# Substitutions in a minibinder against a TPM domain-containing protein

The target was a TPM domain-containing protein from Verrucomicrobiales.

Target sequence: MKFLLQLACGIAFLTAAEAKTAQPERWYQERVAAVLQGKMEVRVEDGRVDVLTGTHAIEVEFAAKWKNSIGQALWYAMQTNKAAGIVIVIEDAKRDRPDAIRLGSLIASQKLPIKLWLWPDDFVKPKS

Starting minibinder: NDADEPLIGFTEEEIAARFEKFKRQFDDALADFAKSLNANGGKSDSDAALQGLFKAIQDFQSFLKQRAIARQ

Folding the sequences together gives this model.
């Protein structure tokens, strides 16, 4: 019977994993790719596209690094002949939403050809 | 403007030099655009920088197309 061993191992590992609130960037990339039906980590000559769909080359980036995402999104869109996209990851609303708003305002005011998604807003349905 | 120049017959070294030229032009245009936003300048300054960025993108795309043709 393996039920006691299974229970002990399951409890120990689940507790450690569940204590984390922040996730590595790949965790978000995997879920963005699933929702948008894209491919992850698509190699191009000078780099790797985080998520490539039939229509967009998408950079997935934490809000604190929002400025870096502009150049990378435009670069990968150009290399793939796709539209540019950015997903800004918000892990802490107070800390991160101001940067997401800054990027959205910049895109809108300068009419940058970049589609902006927000995690979790565009990917995770709120509890009703 | 050499962005549209056919590259058949070019060596890989010559093609790589062209790639680095167009990459530098894109990087410079992006930096100019970023500077126009930080300078708190008027809409005409950022519009001109944005036009320069799109020109650099278009030129690089043309080069990448010619490179793909030459490597067939």

Every structure and outcome described here was computed, and none was measured.

## A34->L

The first variant lengthened A34 in binder helix 1. The starting design could not be placed reliably on the target, so the alanine's contacts were unknown.

Leucine was predicted to strengthen binding greatly, and this variant became the working design. L34 only grazed target I70, too little to explain the gain, though added hydrophobic surface may have contributed.

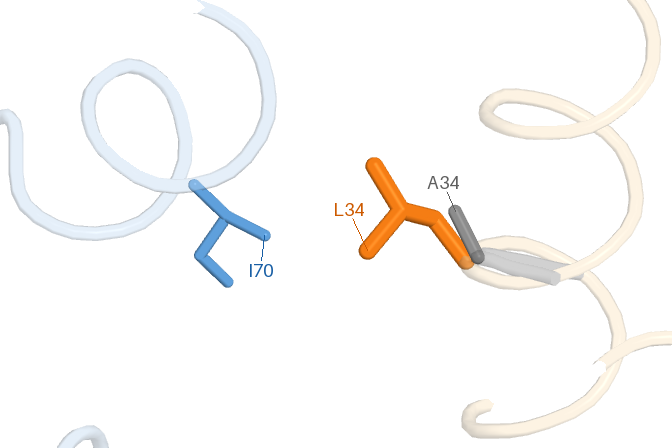
A34->L beside target I70, with the old side chain gray, the new one orange and the target residue blue. Here and below, any dashes link polar atoms that lie close in one sampled model; the discussion ignores those that don't recur across predictions.

## N38->Y

Binder N38, a turn further along, brushed target K67. Tyrosine was expected to hurt badly and was dropped. Its ring did pack against K67, so the contacts leave the loss unexplained.

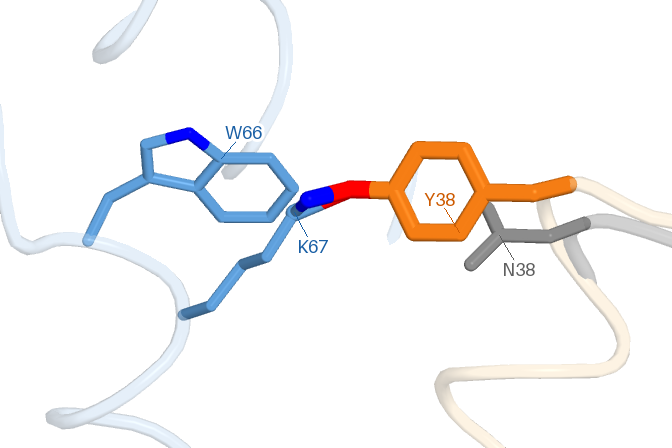
N38->Y with target W66 and K67.

## Q61->I

In binder helix 2, Q61 rested against target M78. Isoleucine was predicted to weaken binding sharply, so glutamine stayed. The variant had no dependable placement; perhaps a side chain branched near the backbone fitted poorly beside M78.

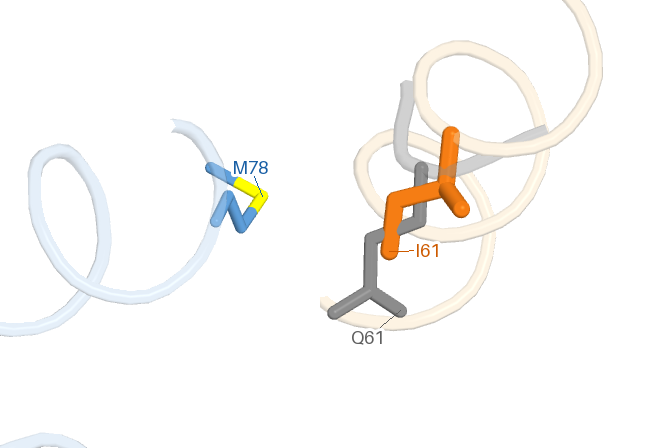
Q61->I near target M78, overlaid on the working design's pose.

## R67->P

Binder R67, late in helix 2, formed a salt bridge with target E45. Proline was expected to hurt greatly and was rejected. The binding geometry became uncertain, plausibly because proline both removes the charge and disrupts helices.

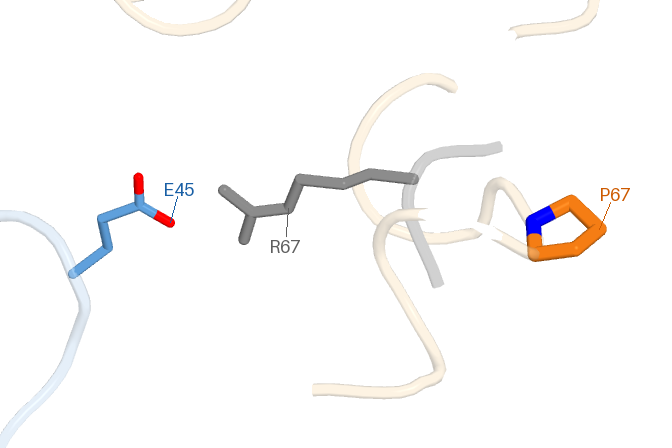
R67->P near target E45, overlaid on the working design's pose.

## L30->V

L30 in binder helix 1 lay against target G71. Shortening it to valine was predicted to strengthen binding greatly, and V30 joined L34 in the working design.

Valine still met G71, while binder F33 gained packing on target L106 and binder L34 on target K67. The smaller side chain probably let the helix settle closer, although binder E20 also approached the like-charged target D46.

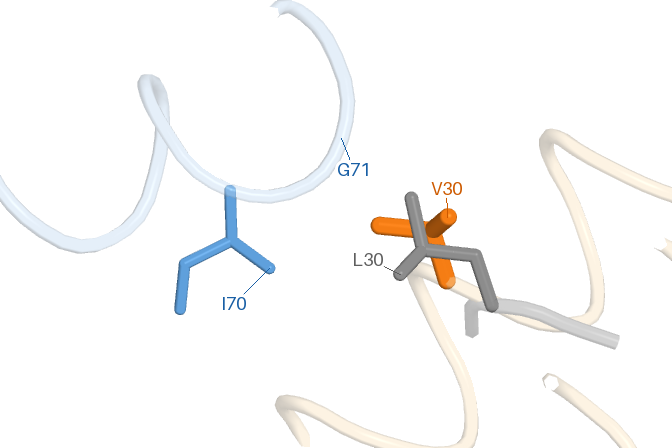
L30->V with target I70 and G71.

## F19->K, K23->M and L50->Q

In binder helix 1, F19 packed against target E45, D46 and W75, while K23 touched the latter two and formed a salt bridge with D46. In helix 2, L50 met target Q110.

Together, the substitutions were expected to hurt severely, and none was kept. No reliable complex emerged. Losing the aromatic ring or the salt bridge could have mattered, but their effects cannot be separated here.

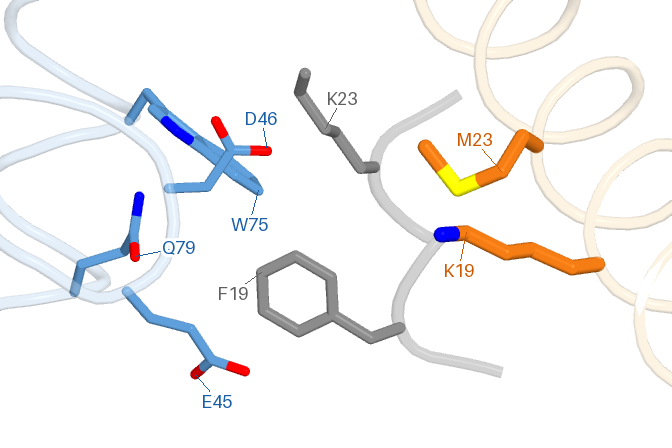
F19->K and K23->M near target E45, D46, W75 and Q79, overlaid on the working design's pose.

## L64->F

Binder L64 in helix 2 lightly touched target M78. Phenylalanine was predicted to weaken binding and was set aside. It merely skimmed target M78 and Q79, while binder K23 lost its packing on target D46. The bulkier ring may have shifted the binder, at a cost that moving binder E20 away from D46 did not repay.

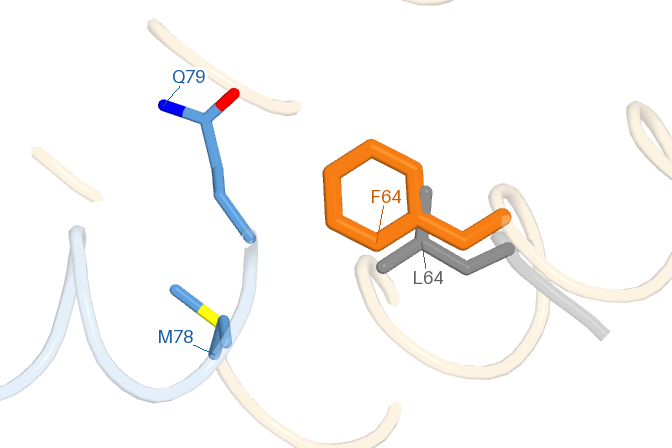
L64->F with target M78 and Q79.

## F19->Y

This substitution added a hydroxyl to binder F19, whose ring lay against target E45, D46 and W75. Predicted binding was essentially unchanged, and F19 stayed.

Tyrosine preserved the packing and added hydrogen bonds to target D46 and Q79. These may only have offset the cost of taking polar groups out of water.

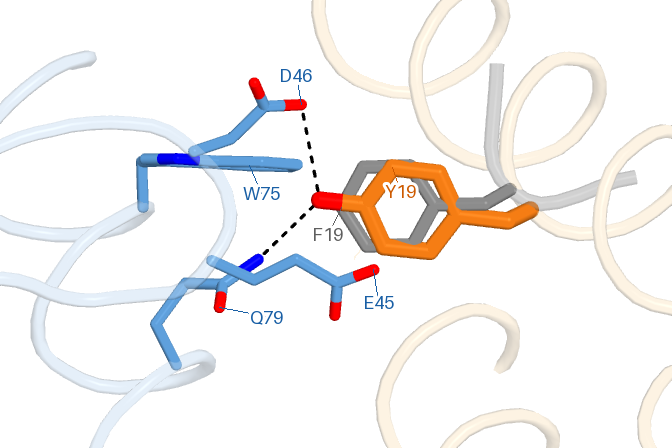
F19->Y with target E45, D46, W75 and Q79.

## K23->R

Binder K23 paired with the charge of target D46 and packed against both D46 and W75. Arginine was expected to hurt, so lysine remained. The salt bridge and W75 contact survived, but packing on D46 did not, suggesting that shape mattered alongside charge.

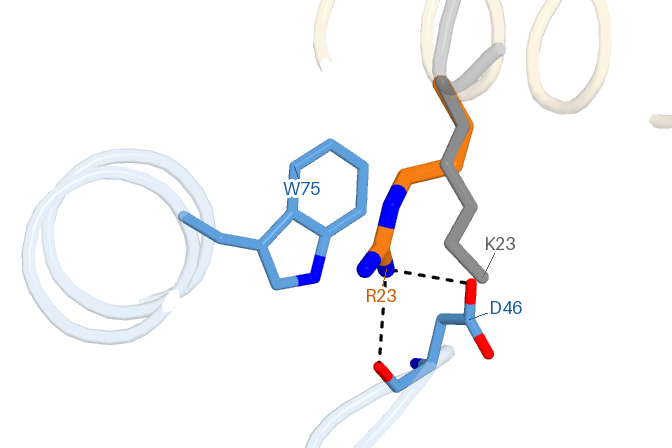
K23->R with target D46 and W75.

## L50->M

L50 in binder helix 2 leaned on target Q110. Methionine was expected neither to help nor to hurt and was not adopted. It reached target L112 as well as Q110, but ordering a more flexible side chain may have cancelled any benefit.

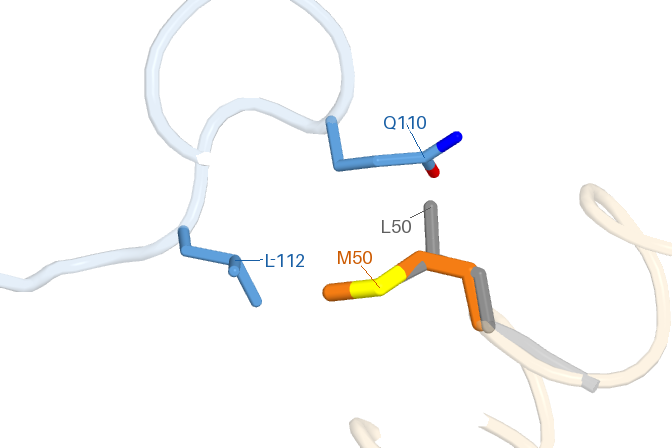
L50->M with target Q110 and L112.

## K23->F

Here an aromatic ring replaced the binder lysine lying against target D46 and W75. The change was predicted to weaken binding greatly and was discarded. The binder's placement became unreliable, probably because phenylalanine offered D46 no charged partner.

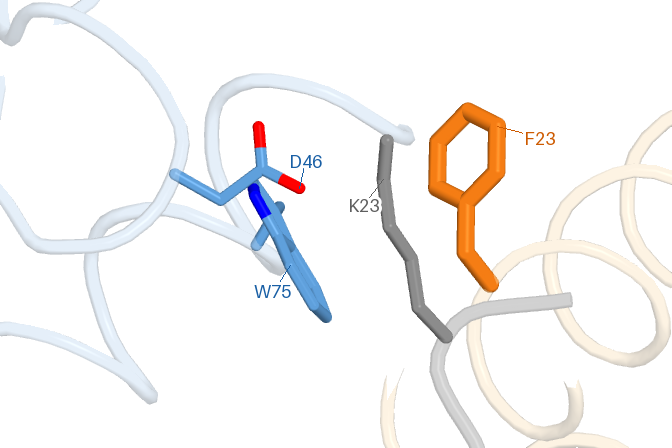
K23->F near target D46 and W75, overlaid on the working design's pose.

## V30->H

Binder V30 sat against target G71. Histidine was expected to hurt badly, and valine was retained. H30 packed on G71 and hydrogen-bonded to its backbone, but binder F33 lost target L106. Like the original leucine, histidine may have been too large for a close approach.

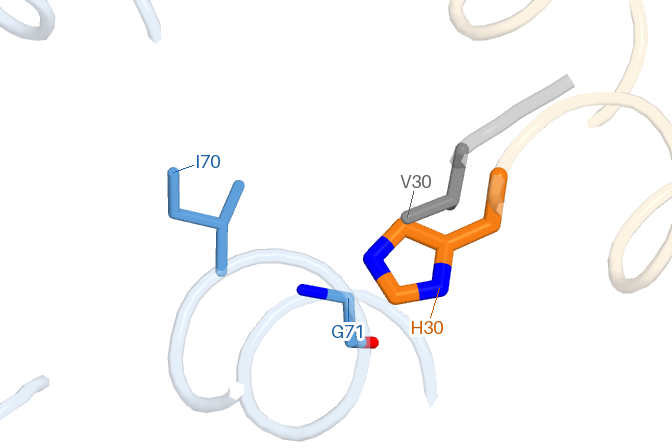
V30->H with target I70 and G71.

## Q61->I with V30 present

Binder Q61, still resting on target M78, was changed to isoleucine in the updated working design. Again this was predicted to weaken binding sharply, and it was dropped. With no trustworthy complex, the cause remained unclear, but the penalty held with either leucine or valine at position 30.

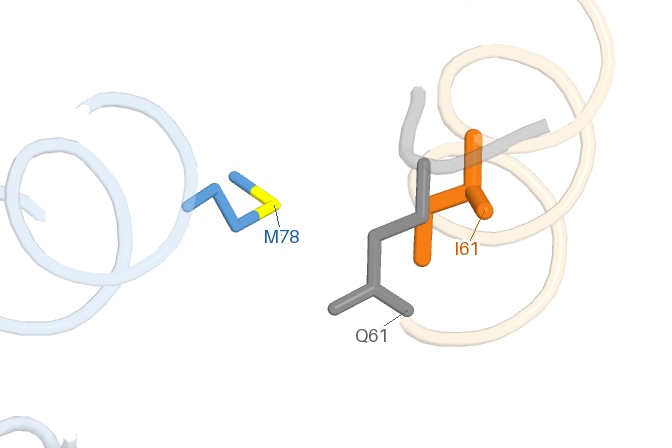
Q61->I near target M78, overlaid on the working design's pose.

## K23->N

Asparagine replaced binder K23, the salt-bridge partner of target D46 and neighbor of target W75. It was expected to hurt severely and was not kept. No dependable binding geometry remained. As with phenylalanine, losing the positive charge seemed costlier than reshaping it with arginine.

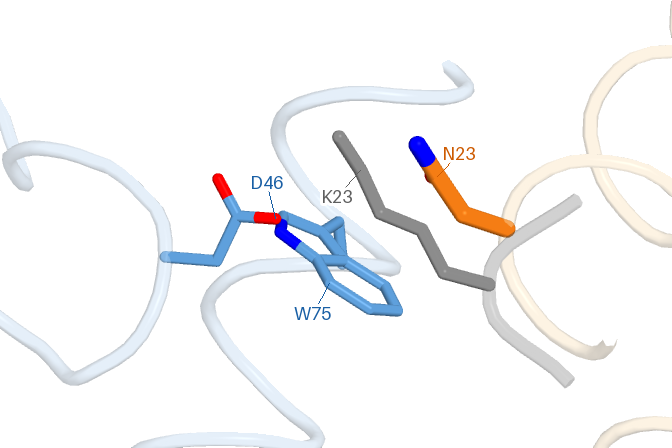
K23->N near target D46 and W75, overlaid on the working design's pose.

## F26->M

F26 in binder helix 1 spanned target G71, L74, W75 and M78. Methionine was predicted to weaken binding greatly, so the ring stayed. M26 kept the other contacts but lost G71, suggesting that a broad ring covered the hollow over this glycine better than a slender chain.

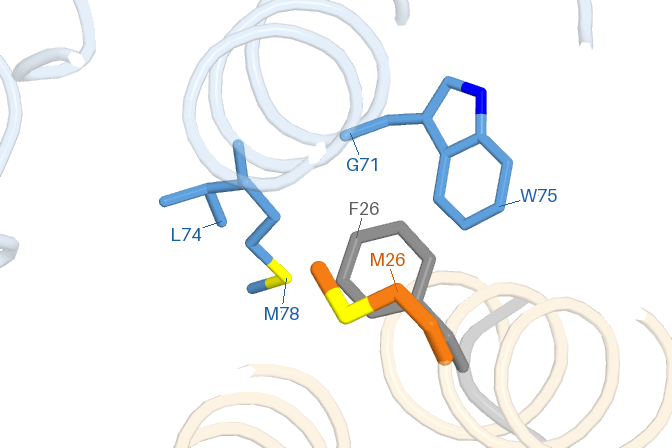
F26->M with target G71, L74, W75 and M78.

## R67->H

This variant exchanged binder R67, which paired with target E45, for histidine. The substitution was expected to hurt greatly and was rejected. H67 made no lasting target contact, and binder I57 lost target L74. Shorter and mostly neutral, histidine probably could not replace the salt bridge, which proline had also removed.

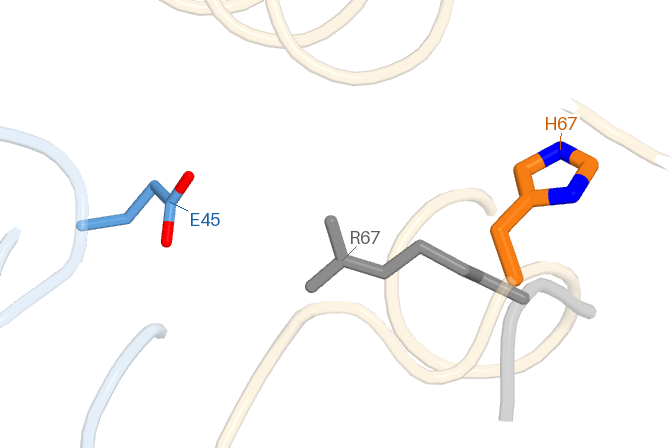
R67->H with target E45.

## F26->Y, V30->S and D45->A

Binder F26 covered target G71, L74, W75 and M78, and binder V30 also met G71. D45, in the binder's loop, had no persistent target contact. The combination was predicted to strengthen binding and became the working design.

Y26 hydrogen-bonded to the G71 backbone and kept its packing on W75 and M78, while S30 only grazed G71. The A45 backbone hydrogen-bonded to target Q110. Binder F33 traded target L106 for I70, and binder L37 gained target W66 and K67. Serine may have made room for the tyrosine hydroxyl, but no single substitution can be credited.

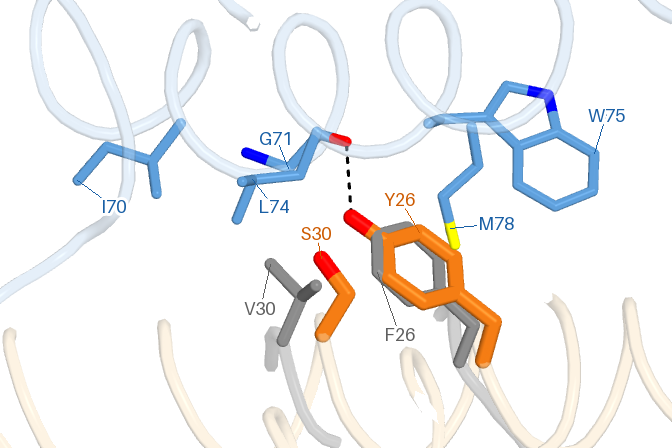
F26->Y and V30->S with target I70, G71, L74, W75 and M78.

## L34->E, F54->M and I57->F

Binder L34 packed against target K67. In binder helix 2, F54 met target L112, and I57 met target L74 and M78. Changing all three was expected to hurt badly, leaving the working design as it was.

E34 only brushed target K67 and N68, M54 moved to target P113, and F57 kept the isoleucine's partners. Binder N38, L53 and L64 gained packing, but binder F19 lost target D46 and W75. The binder may have tilted, though the responsible substitution is unknown.

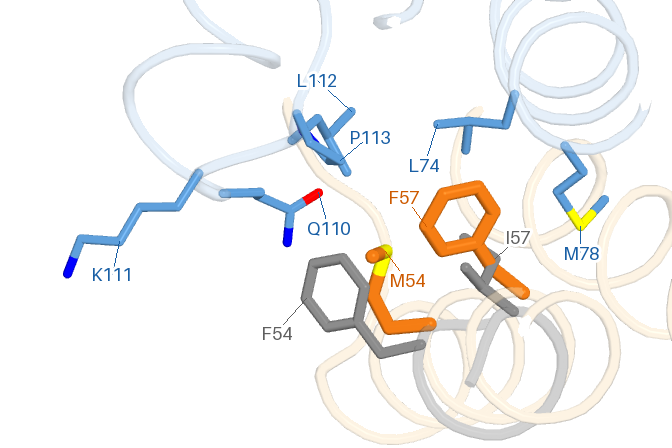
I57->F and F54->M with target L74, M78, Q110, K111, L112 and P113.

## The final design

The best design overall carried F26->Y, L30->S (by way of valine), A34->L and D45->A. It was predicted to bind far more strongly than the start, with a confidently modelled interface.

Final sequence: NDADEPLIGFTEEEIAARFEKFKRQYDDASADFLKSLNANGGKSASDAALQGLFKAIQDFQSFLKQRAIARQ

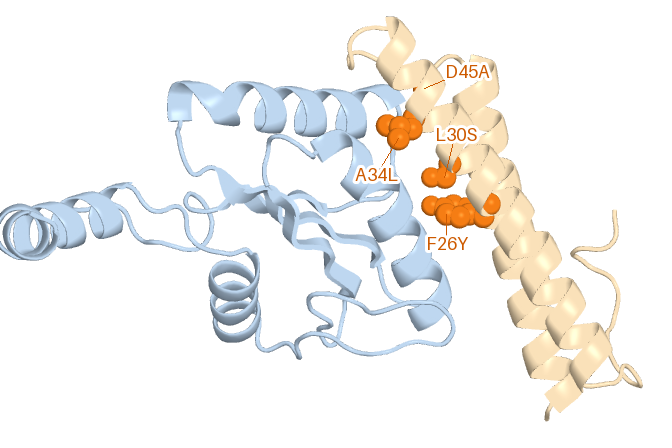
The final complex, with the target pale blue, the binder pale orange and side chains that differ from the start as orange spheres.

## What this target wants from a binder

The predictions favored an aromatic ring at binder position 26, over target G71, W75 and M78, with a small neighbor at 30. Hydrophobic binder residues F33, L34 and L37 extended the interface across target W66, K67, I70, L106 and L112. From binder helix 2, L50 and F54 met target Q110 and L112, while binder I57, F60 and Q61 gathered around target M78.

Opposite the acidic target residues D46 and E45, the predictions favored lysine at binder position 23 and arginine at 67, respectively. Phenylalanine and tyrosine served about equally at 19, as did leucine and methionine at 50.

They disfavored removing either positive charge, bulk at 30, methionine at 26, tyrosine at 38, isoleucine at 61 and phenylalanine at 64. An added contact or hydrogen bond was not in itself enough to strengthen predicted binding, especially when packing was lost elsewhere.